User: The target is a putative pterin-4-alpha-carbinolamine dehydratase from the Terrabacteria group.

Target sequence: MALLTPEEIRARLTALPDWHLAADGIRKTYSFPDFRKAINFVNAVADIAEARQHHPEIAIRYNKVTLTSLSHDVGQVTERDLELAEQLEQIPL

Starting antibody Fv, numbered sequentially along each chain: VH: QVQLVQSGAEVKKPGASVKVSCKASGYTSSFYLLHWVRQAPGQRLEWMGWINPKTGLTRYSQKFQDRVTITRDTSTTTAYMELSSLRSEDTAVYYCALQSLNPDTFGMKIWGQGTMVTVSS VL: DIVMTQSPDSLAVSLGERATINCKSSQSVDDDLGILSYLAWYQQKPGQPPNLLIYWASKRASGVPDRFSGSGSGTDFTLTISSLQAEDVAVYYCHQIRRTPETFGGGTKVEIK

The two are predicted to dock like this:
Amino acid sequence: MALLTPEEIRARLTALPDWHLAADGIRKTYSFPDFRKAINFVNAVADIAEARQHHPEIAIRYNKVTLTSLSHDVGQVTERDLELAEQLEQIPL
Amino acid sequence: QVQLVQSGAEVKKPGASVKVSCKASGYTSSFYLLHWVRQAPGQRLEWMGWINPKTGLTRYSQKFQDRVTITRDTSTTTAYMELSSLRSEDTAVYYCALQSLNPDTFGMKIWGQGTMVTVSS
Amino acid sequence: DIVMTQSPDSLAVSLGERATINCKSSQSVDDDLGILSYLAWYQQKPGQPPNLLIYWASKRASGVPDRFSGSGSGTDFTLTISSLQAEDVAVYYCHQIRRTPETFGGGTKVEIK
Repeated sequence: MALLTPEEIRARLTALPDWHLAADGIRKTYSFPDFRKAINFVNAVADIAEARQHHPEIAIRYNKVTLTSLSHDVGQVTERDLELAEQLEQIPL
Repeated sequence: QVQLVQSGAEVKKPGASVKVSCKASGYTSSFYLLHWVRQAPGQRLEWMGWINPKTGLTRYSQKFQDRVTITRDTSTTTAYMELSSLRSEDTAVYYCALQSLNPDTFGMKIWGQGTMVTVSS
Repeated sequence: DIVMTQSPDSLAVSLGERATINCKSSQSVDDDLGILSYLAWYQQKPGQPPNLLIYWASKRASGVPDRFSGSGSGTDFTLTISSLQAEDVAVYYCHQIRRTPETFGGGTKVEIK
């Protein structure tokens, strides 16, 4: 798998407007009306992550869910992280 | 070698809809956004939205959110912009534009020729 | 929405002289790390679609002459034409893609004095 430059990642993130590049991966925070809806979303994320065999870091703070994706085997953001984010953006909210 | 060719000029009455097509040819990357931008006579450029042809994901300007629909047909590499409930102030040239997601060609470099839509009673 | 304000609205410059166009955004258009600015410049001639000149505030698009340069960051940006040519008579627009909706400046018309 070819490594991505920071410029390549930033260009790709213009197609994922609520995701941003952080020091530890690409990140998005979602807000929901209540905790149960947040957990329902997390379960949908889990289904996609299992199907792709690529898993984000998931932080749940009541009605907010923060997803962070990094390819740990290479220590940086790769195509796998961007493709995961693309699929997560298709989850109905 | 990459071209965006748009459908021809349209004359519409208020309350009607218009659907403008934009056919891409010669572009081999799957990493791009297709934008729709309009320009009323003598006015600034106004962004309407984009579609990611790979994923089908769209983003719209809130100004147009209830009236615009952007779609694509991957088999023909054609995108469509449909604007409904037309008003006289929708009279403009409508452009499609390709934003590469490759950093060495980043930006909306490739533009269609424009489609004049005139809304008059 | 991020409001893009250009100045001047028009300017007249003698052939071979410098033209300077300013663009101010109502909010920062820099990335979250503060490294790149999501700011582009376009040239538009009558009856034609816009033509990309500059992206990421300072990078020239392929085929754009060296006399065009962009600078700035945050909220304040400048397009400079170091030696105006007759073919540079056009309207120039800045454009931000940092936040939805993407927005353009009001344009700056450049003419030969």

Model: All the structures and effects discussed here come from computational prediction and scoring of the interface, not from measurement.

User: VH L33, in CDR-H1, rests against A15 in a helix of the target. What does VH L33F do?

Model: Predicted affinity falls sharply, and the starting design remains the parent sequence. The mutant cannot be placed on the target with confidence, so its contacts are unknown. A rigid aromatic ring may not fit the space that leucine occupies beside A15.

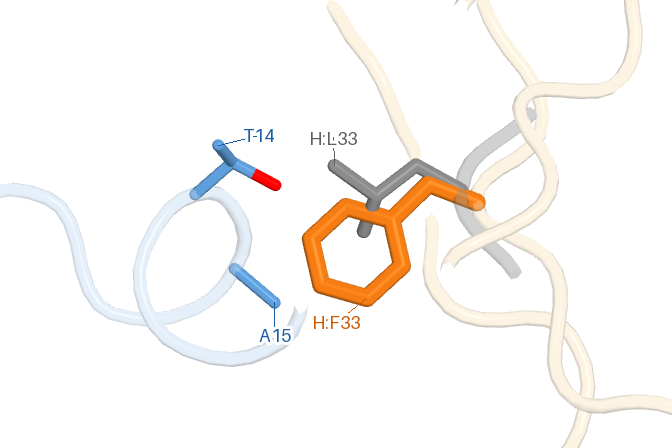
VH L33F is overlaid on the parent pose near target T14 and A15, with the old side chain gray, the new one orange and target residues blue. Throughout, dashed lines are the polar contacts of just the one model drawn; the text goes by what most predictions agree on, which may be fewer bonds.

User: VH W50, in CDR-H2, lies against target A15 and the loop residue P17. How does VH W50M fare?

Model: It scores below the parent sequence and is not kept. No reliable binding arrangement emerges. Methionine is hydrophobic too, but a flexible chain is probably a poor substitute for a broad, flat ring spanning alanine and proline.

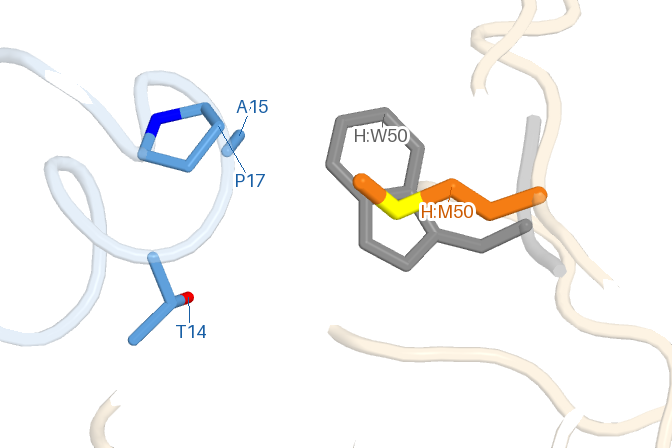
VH W50M is superimposed on the parent pose beside target T14, A15 and P17.

User: In the same CDR, VH T55 only grazes target E86 and Q90. What about VH T55S?

Model: The calculation is indifferent to it, so threonine stays. Serine keeps just a faint contact with Q90, which suggests that the missing methyl group contributes little here.

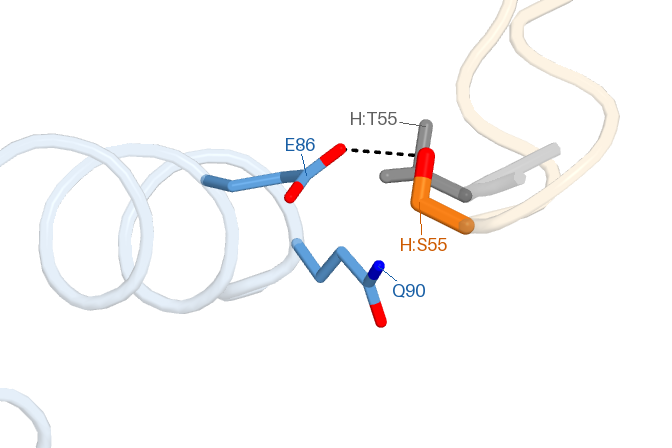
VH T55S is shown with target E86 and Q90.

User: Nearby, VH L57 makes marginal contact with target A15. What happens with VH L57N?

Model: This is a predicted gain, and the mutant becomes the parent sequence. N57 hydrogen bonds to target Q90 and to the backbone of E86, and the backbone of VH T55 now bonds to Q90 as well. A neutral amide can both donate and accept hydrogen bonds, so it likely suits this polar helix better than a leucine with little to lean on.

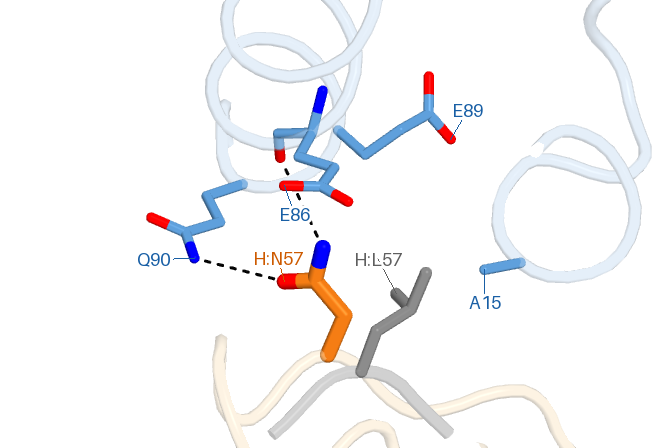
VH L57N appears with target A15, E86, E89 and Q90.

User: VH F31, in CDR-H1, sits against target R12. What is the effect of VH F31R?

Model: Predicted affinity is about the same, and the parent sequence keeps F31. The arginine still lies along R12 and adds a salt bridge to target E79, but it also brings its positive charge close to that of R12. The attraction and repulsion may roughly cancel.

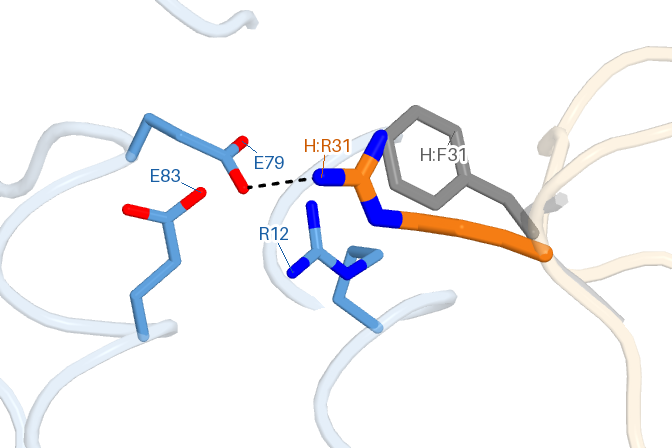
VH F31R is drawn with target R12, E79 and E83.

User: VL D31, in CDR-L1, lies against target R10 and forms a salt bridge with it. How does VL D31S compare?

Model: It scores far below the parent sequence, so aspartate stays. The prediction no longer settles on a trustworthy complex. Serine is polar but uncharged, and the result suggests that pairing a carboxylate with R10 helps anchor the light chain.

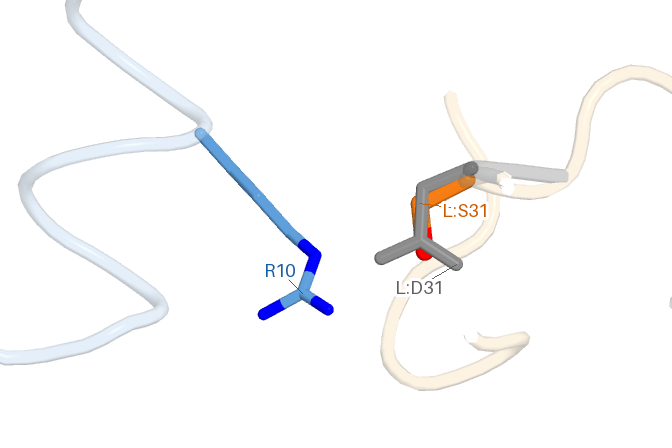
VL D31S is overlaid on the parent pose next to target R10.

User: VH F106, in CDR-H3, presses against target T14. What follows from VH F106N?

Model: The calculation strongly disfavors it, and it is dropped. With the mutant's placement uncertain, there are no new contacts to describe. A small polar amide probably cannot replace the nonpolar surface that the ring offers to the helix at T14.

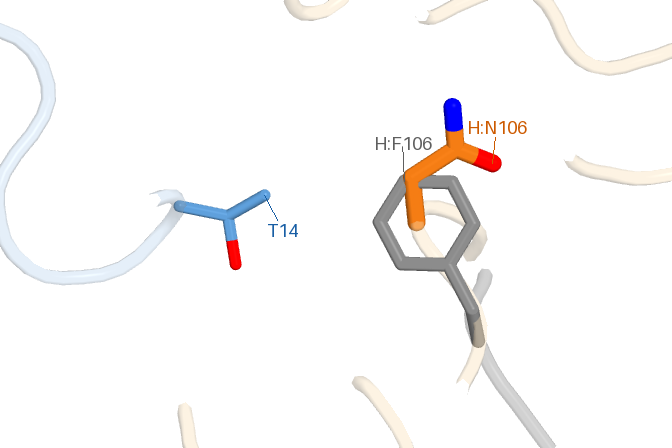
VH F106N is set onto the parent pose beside target T14.

User: VL T100, in CDR-L3, just brushes target P17. What about VL T100S?

Model: There is no appreciable predicted change, and the parent sequence stands. Serine has no consistent contact with the target, so the light touch that threonine makes appears to be worth little.

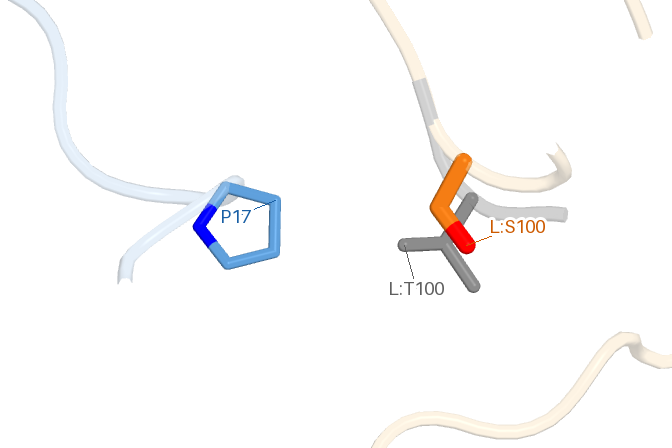
VL T100S is shown near target P17.

User: VH L101, in CDR-H3, is in contact with target A15. How does VH L101T do?

Model: It is predicted to destabilize the complex, and leucine is retained. Threonine meets target A11 and R12 instead of A15. It still reaches the helix, but a shorter, more polar side chain probably covers that surface less well.

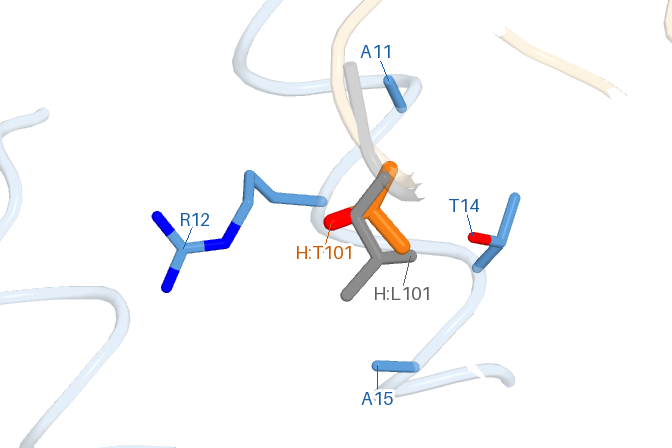
VH L101T appears with target A11, R12, T14 and A15.

User: VH L33 contacts target A15, while VH P103 in CDR-H3 rests on target E7, E8 and A11. What if VH L33Q and VH P103R are combined?

Model: The pair gives a large predicted loss, and neither is carried forward. The mutant has no dependable modelled position on the target. Glutamine puts a polar group at a nonpolar contact, and arginine replaces a compact residue that constrains the loop. Either could be responsible, and this mutant cannot separate them.

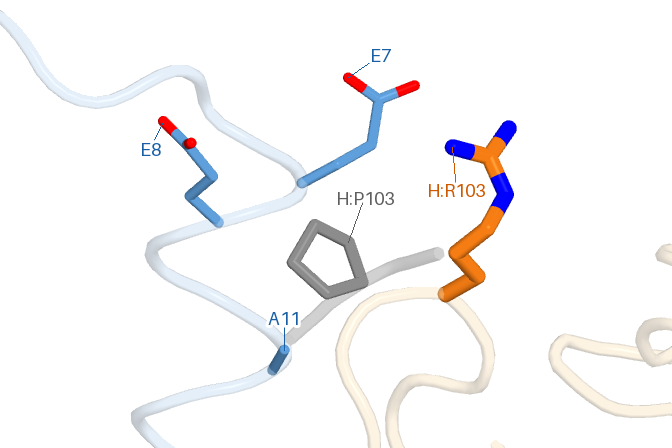
VH P103R is superimposed on the parent pose with target E7, E8 and A11.

User: VL W56, in CDR-L2, lies over target R10 and A11. What does VL W56R do?

Model: Predicted affinity drops steeply, so tryptophan stays. The arginine only skims target E7. In addition, VH P103 loses contact with A11, and VL Y38 loses its hydrogen bond to the R10 backbone. The ring seems to help seat neighboring residues on the helix, and a positive charge may be unwelcome near R10.

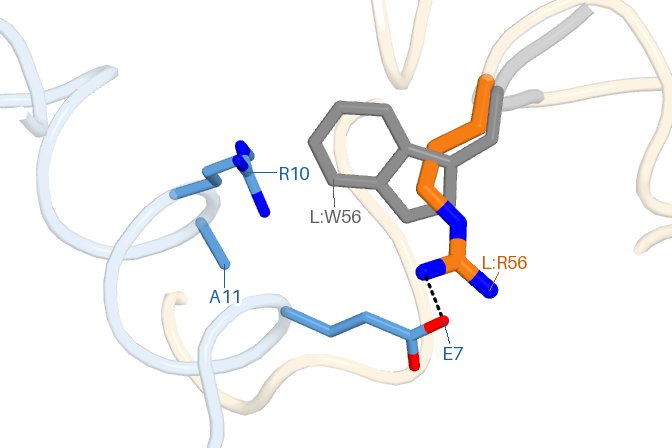
VL W56R is drawn with target E7, R10 and A11.

User: Back at VL T100, with its slight contact with target P17, what happens with VL T100P?

Model: The calculation favors it, and this mutant is the new parent sequence. P100 rests directly against P17, and VL Y38 gains side-chain contact with target R10. This comes despite the loss of the salt bridge from VH R59 to target E89 and of the contact between VH L101 and A15. Proline likely offers P17 a nonpolar face that threonine and serine do not, and it may also stiffen CDR-L3.

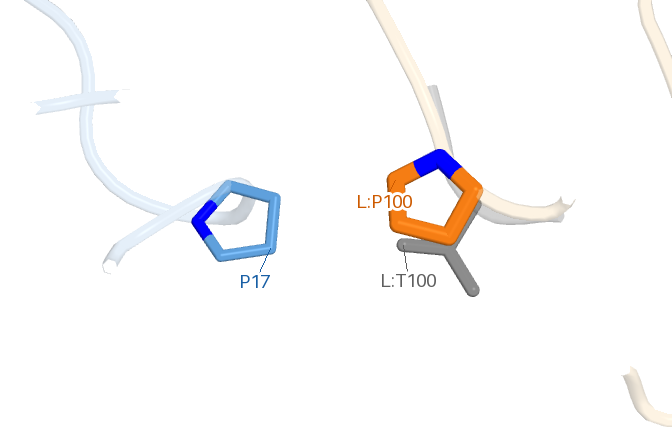
VL T100P is shown beside target P17.

User: VH F31 sits against target R12, and VL I97 in CDR-L3 contacts target T14. How do VH F31K and VL I97T fare together?

Model: The mutant scores below the parent sequence, and both are discarded. K31 lies along R12, close to its like charge and without a salt bridge, while T97 makes no lasting target contact. VH L33 and VH L101 pick up contact with T14, and VH K54 pairs with target E83. However, the hydrogen bonds from VH Q99 to T14 and from VL Y38 to the R10 backbone disappear, as does the contact of VH P103 with A11. Uncompensated repulsion and looser packing at T14 are both plausible causes, but neither substitution is tested alone.

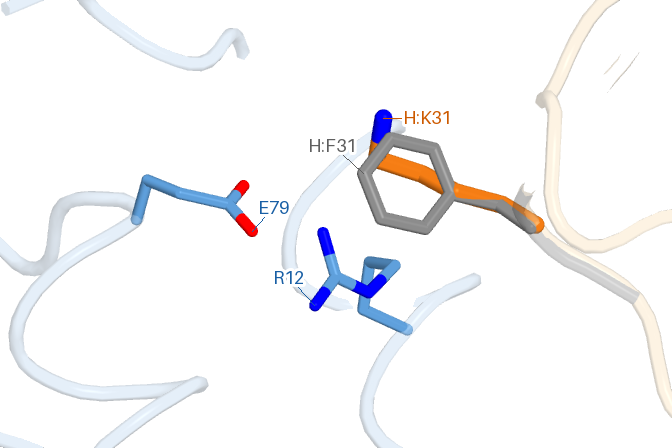
VH F31K appears with target R12 and E79.

User: What about replacing the ring that meets target R12 with another ring, as in VH F31H?

Model: It scores level with the parent sequence, which keeps F31. Histidine maintains the contact with R12, so this position seems to tolerate a smaller, more polar ring without profiting from it.

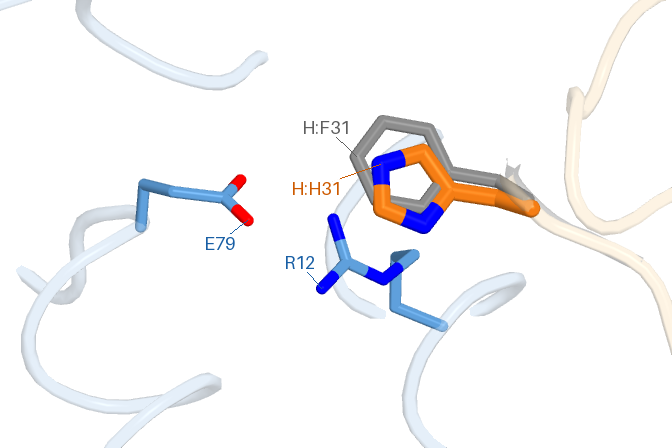
VH F31H is drawn with target R12 and E79.

User: Returning to VH L33 and its contact with target A15, what does VH L33I do?

Model: The result is a predicted loss, and leucine remains. Isoleucine makes only glancing contact with T14 and A15. It is the same size as leucine but branches nearer the backbone. Together with the phenylalanine result, this suggests that shape matters here and hydrophobicity alone is not enough.

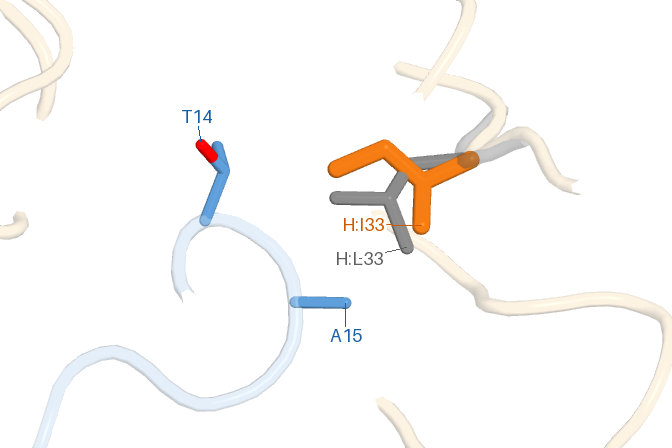
VH L33I is shown with target T14 and A15.

User: VH F31 contacts target R12, and VL L33 in CDR-L1 contacts L21 in a target strand. What comes of VH F31R with VL L33E?

Model: Predicted affinity rises, and both substitutions enter the parent sequence. VL E33 gives up L21 for a salt bridge with target R10. VH R31 still lies close to the like charge of R12, but forms salt bridges with target E79 and E83. VH L101 regains A15, VH K54 is no longer near the charge of R12, and VH R59 loses contact with P17.

Better charge matching on both chains is a likely explanation. VH F31R alone is neutral in an earlier parent sequence, which hints that VL L33E matters. Still, the background differs and R31 now reaches E83 too, so the credit belongs to the pair.

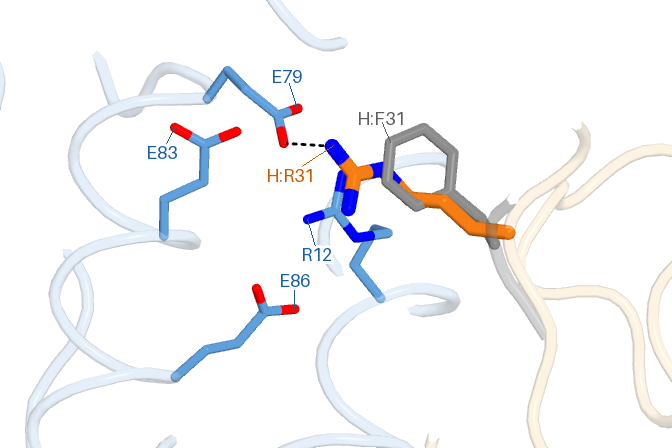
VH F31R appears with target R12, E79, E83 and E86.

User: VH N57 hydrogen bonds to target Q90 and the backbone of E86. How does VH N57D compare?

Model: It is predicted to destabilize the complex severely, so asparagine stays. D57 loses those hydrogen bonds and sits near the negative charge of target E89. VH R59 regains P17 and its salt bridge to E89, and VL L36 contacts E7, while VH L101 loses R12 and VL I35 loses R10. Aspartate has nearly the shape of asparagine, so the likely problem is chemical: it lacks the amide donor for a backbone carbonyl and brings negative charge to an acidic helix.

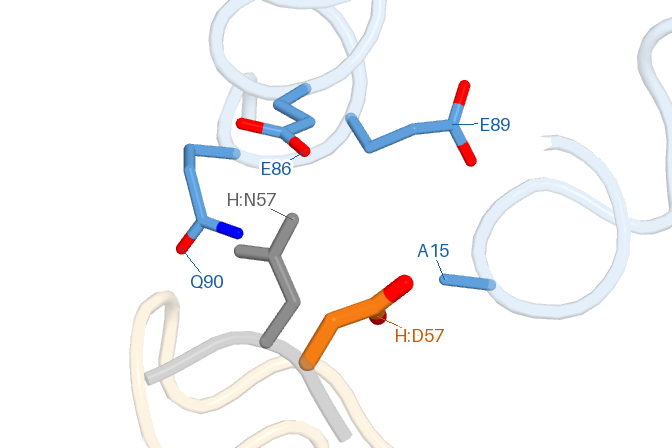
VH N57D is drawn with target A15, E86, E89 and Q90.

User: Which design is best overall?

Model: It is the one carrying VH F31R, VH L57N, VL L33E and VL T100P. It scores far above the starting design, and its interface is predicted with confidence.

Its sequence is: VH: QVQLVQSGAEVKKPGASVKVSCKASGYTSSRYLLHWVRQAPGQRLEWMGWINPKTGNTRYSQKFQDRVTITRDTSTTTAYMELSSLRSEDTAVYYCALQSLNPDTFGMKIWGQGTMVTVSS VL: DIVMTQSPDSLAVSLGERATINCKSSQSVDDDEGILSYLAWYQQKPGQPPNLLIYWASKRASGVPDRFSGSGSGTDFTLTISSLQAEDVAVYYCHQIRRPPETFGGGTKVEIK

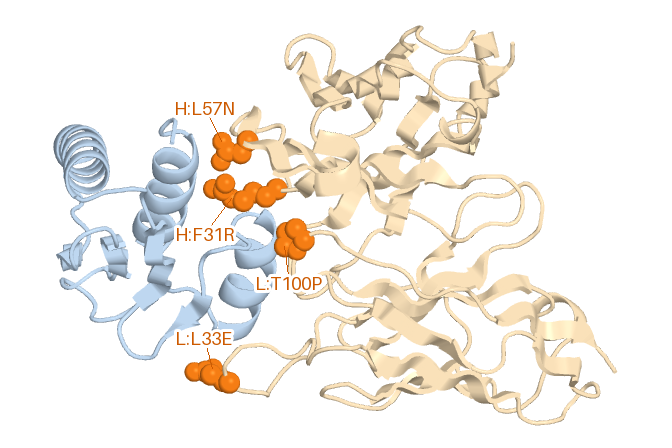
The whole final complex shows the target in pale blue and the binder in pale orange, with side chains that differ from the start as orange spheres.

User: What does this target want from a binder?

Model: The predictions favor well-fitted nonpolar side chains over target A11, T14, A15 and P17. That means aromatic rings at VH W50, VH F106 and VL W56, leucines at VH L33 and VH L101, and proline at VL P100. VH P103 and VL I97 also line this surface, though they are changed only in pairs. VH Q99 and VL Y38 add hydrogen bonds to T14 and the R10 backbone.

Around that core, the predictions favor matching the local polarity. Target R10 suits acidic partners, with VL D31 the best supported and VL E33 joining it. Target E86 and Q90 suit the neutral amide of VH N57. VH position 31 is more tolerant, accepting phenylalanine, histidine or an arginine that reaches target E79 and E83, and VH position 55 accepts threonine or serine.

The calculation argues against replacing the core aromatics with flexible or polar side chains, reshaping VH L33, shortening VH L101 to threonine, removing the charge of VL D31, or placing an acid at VH position 57 beside target E89.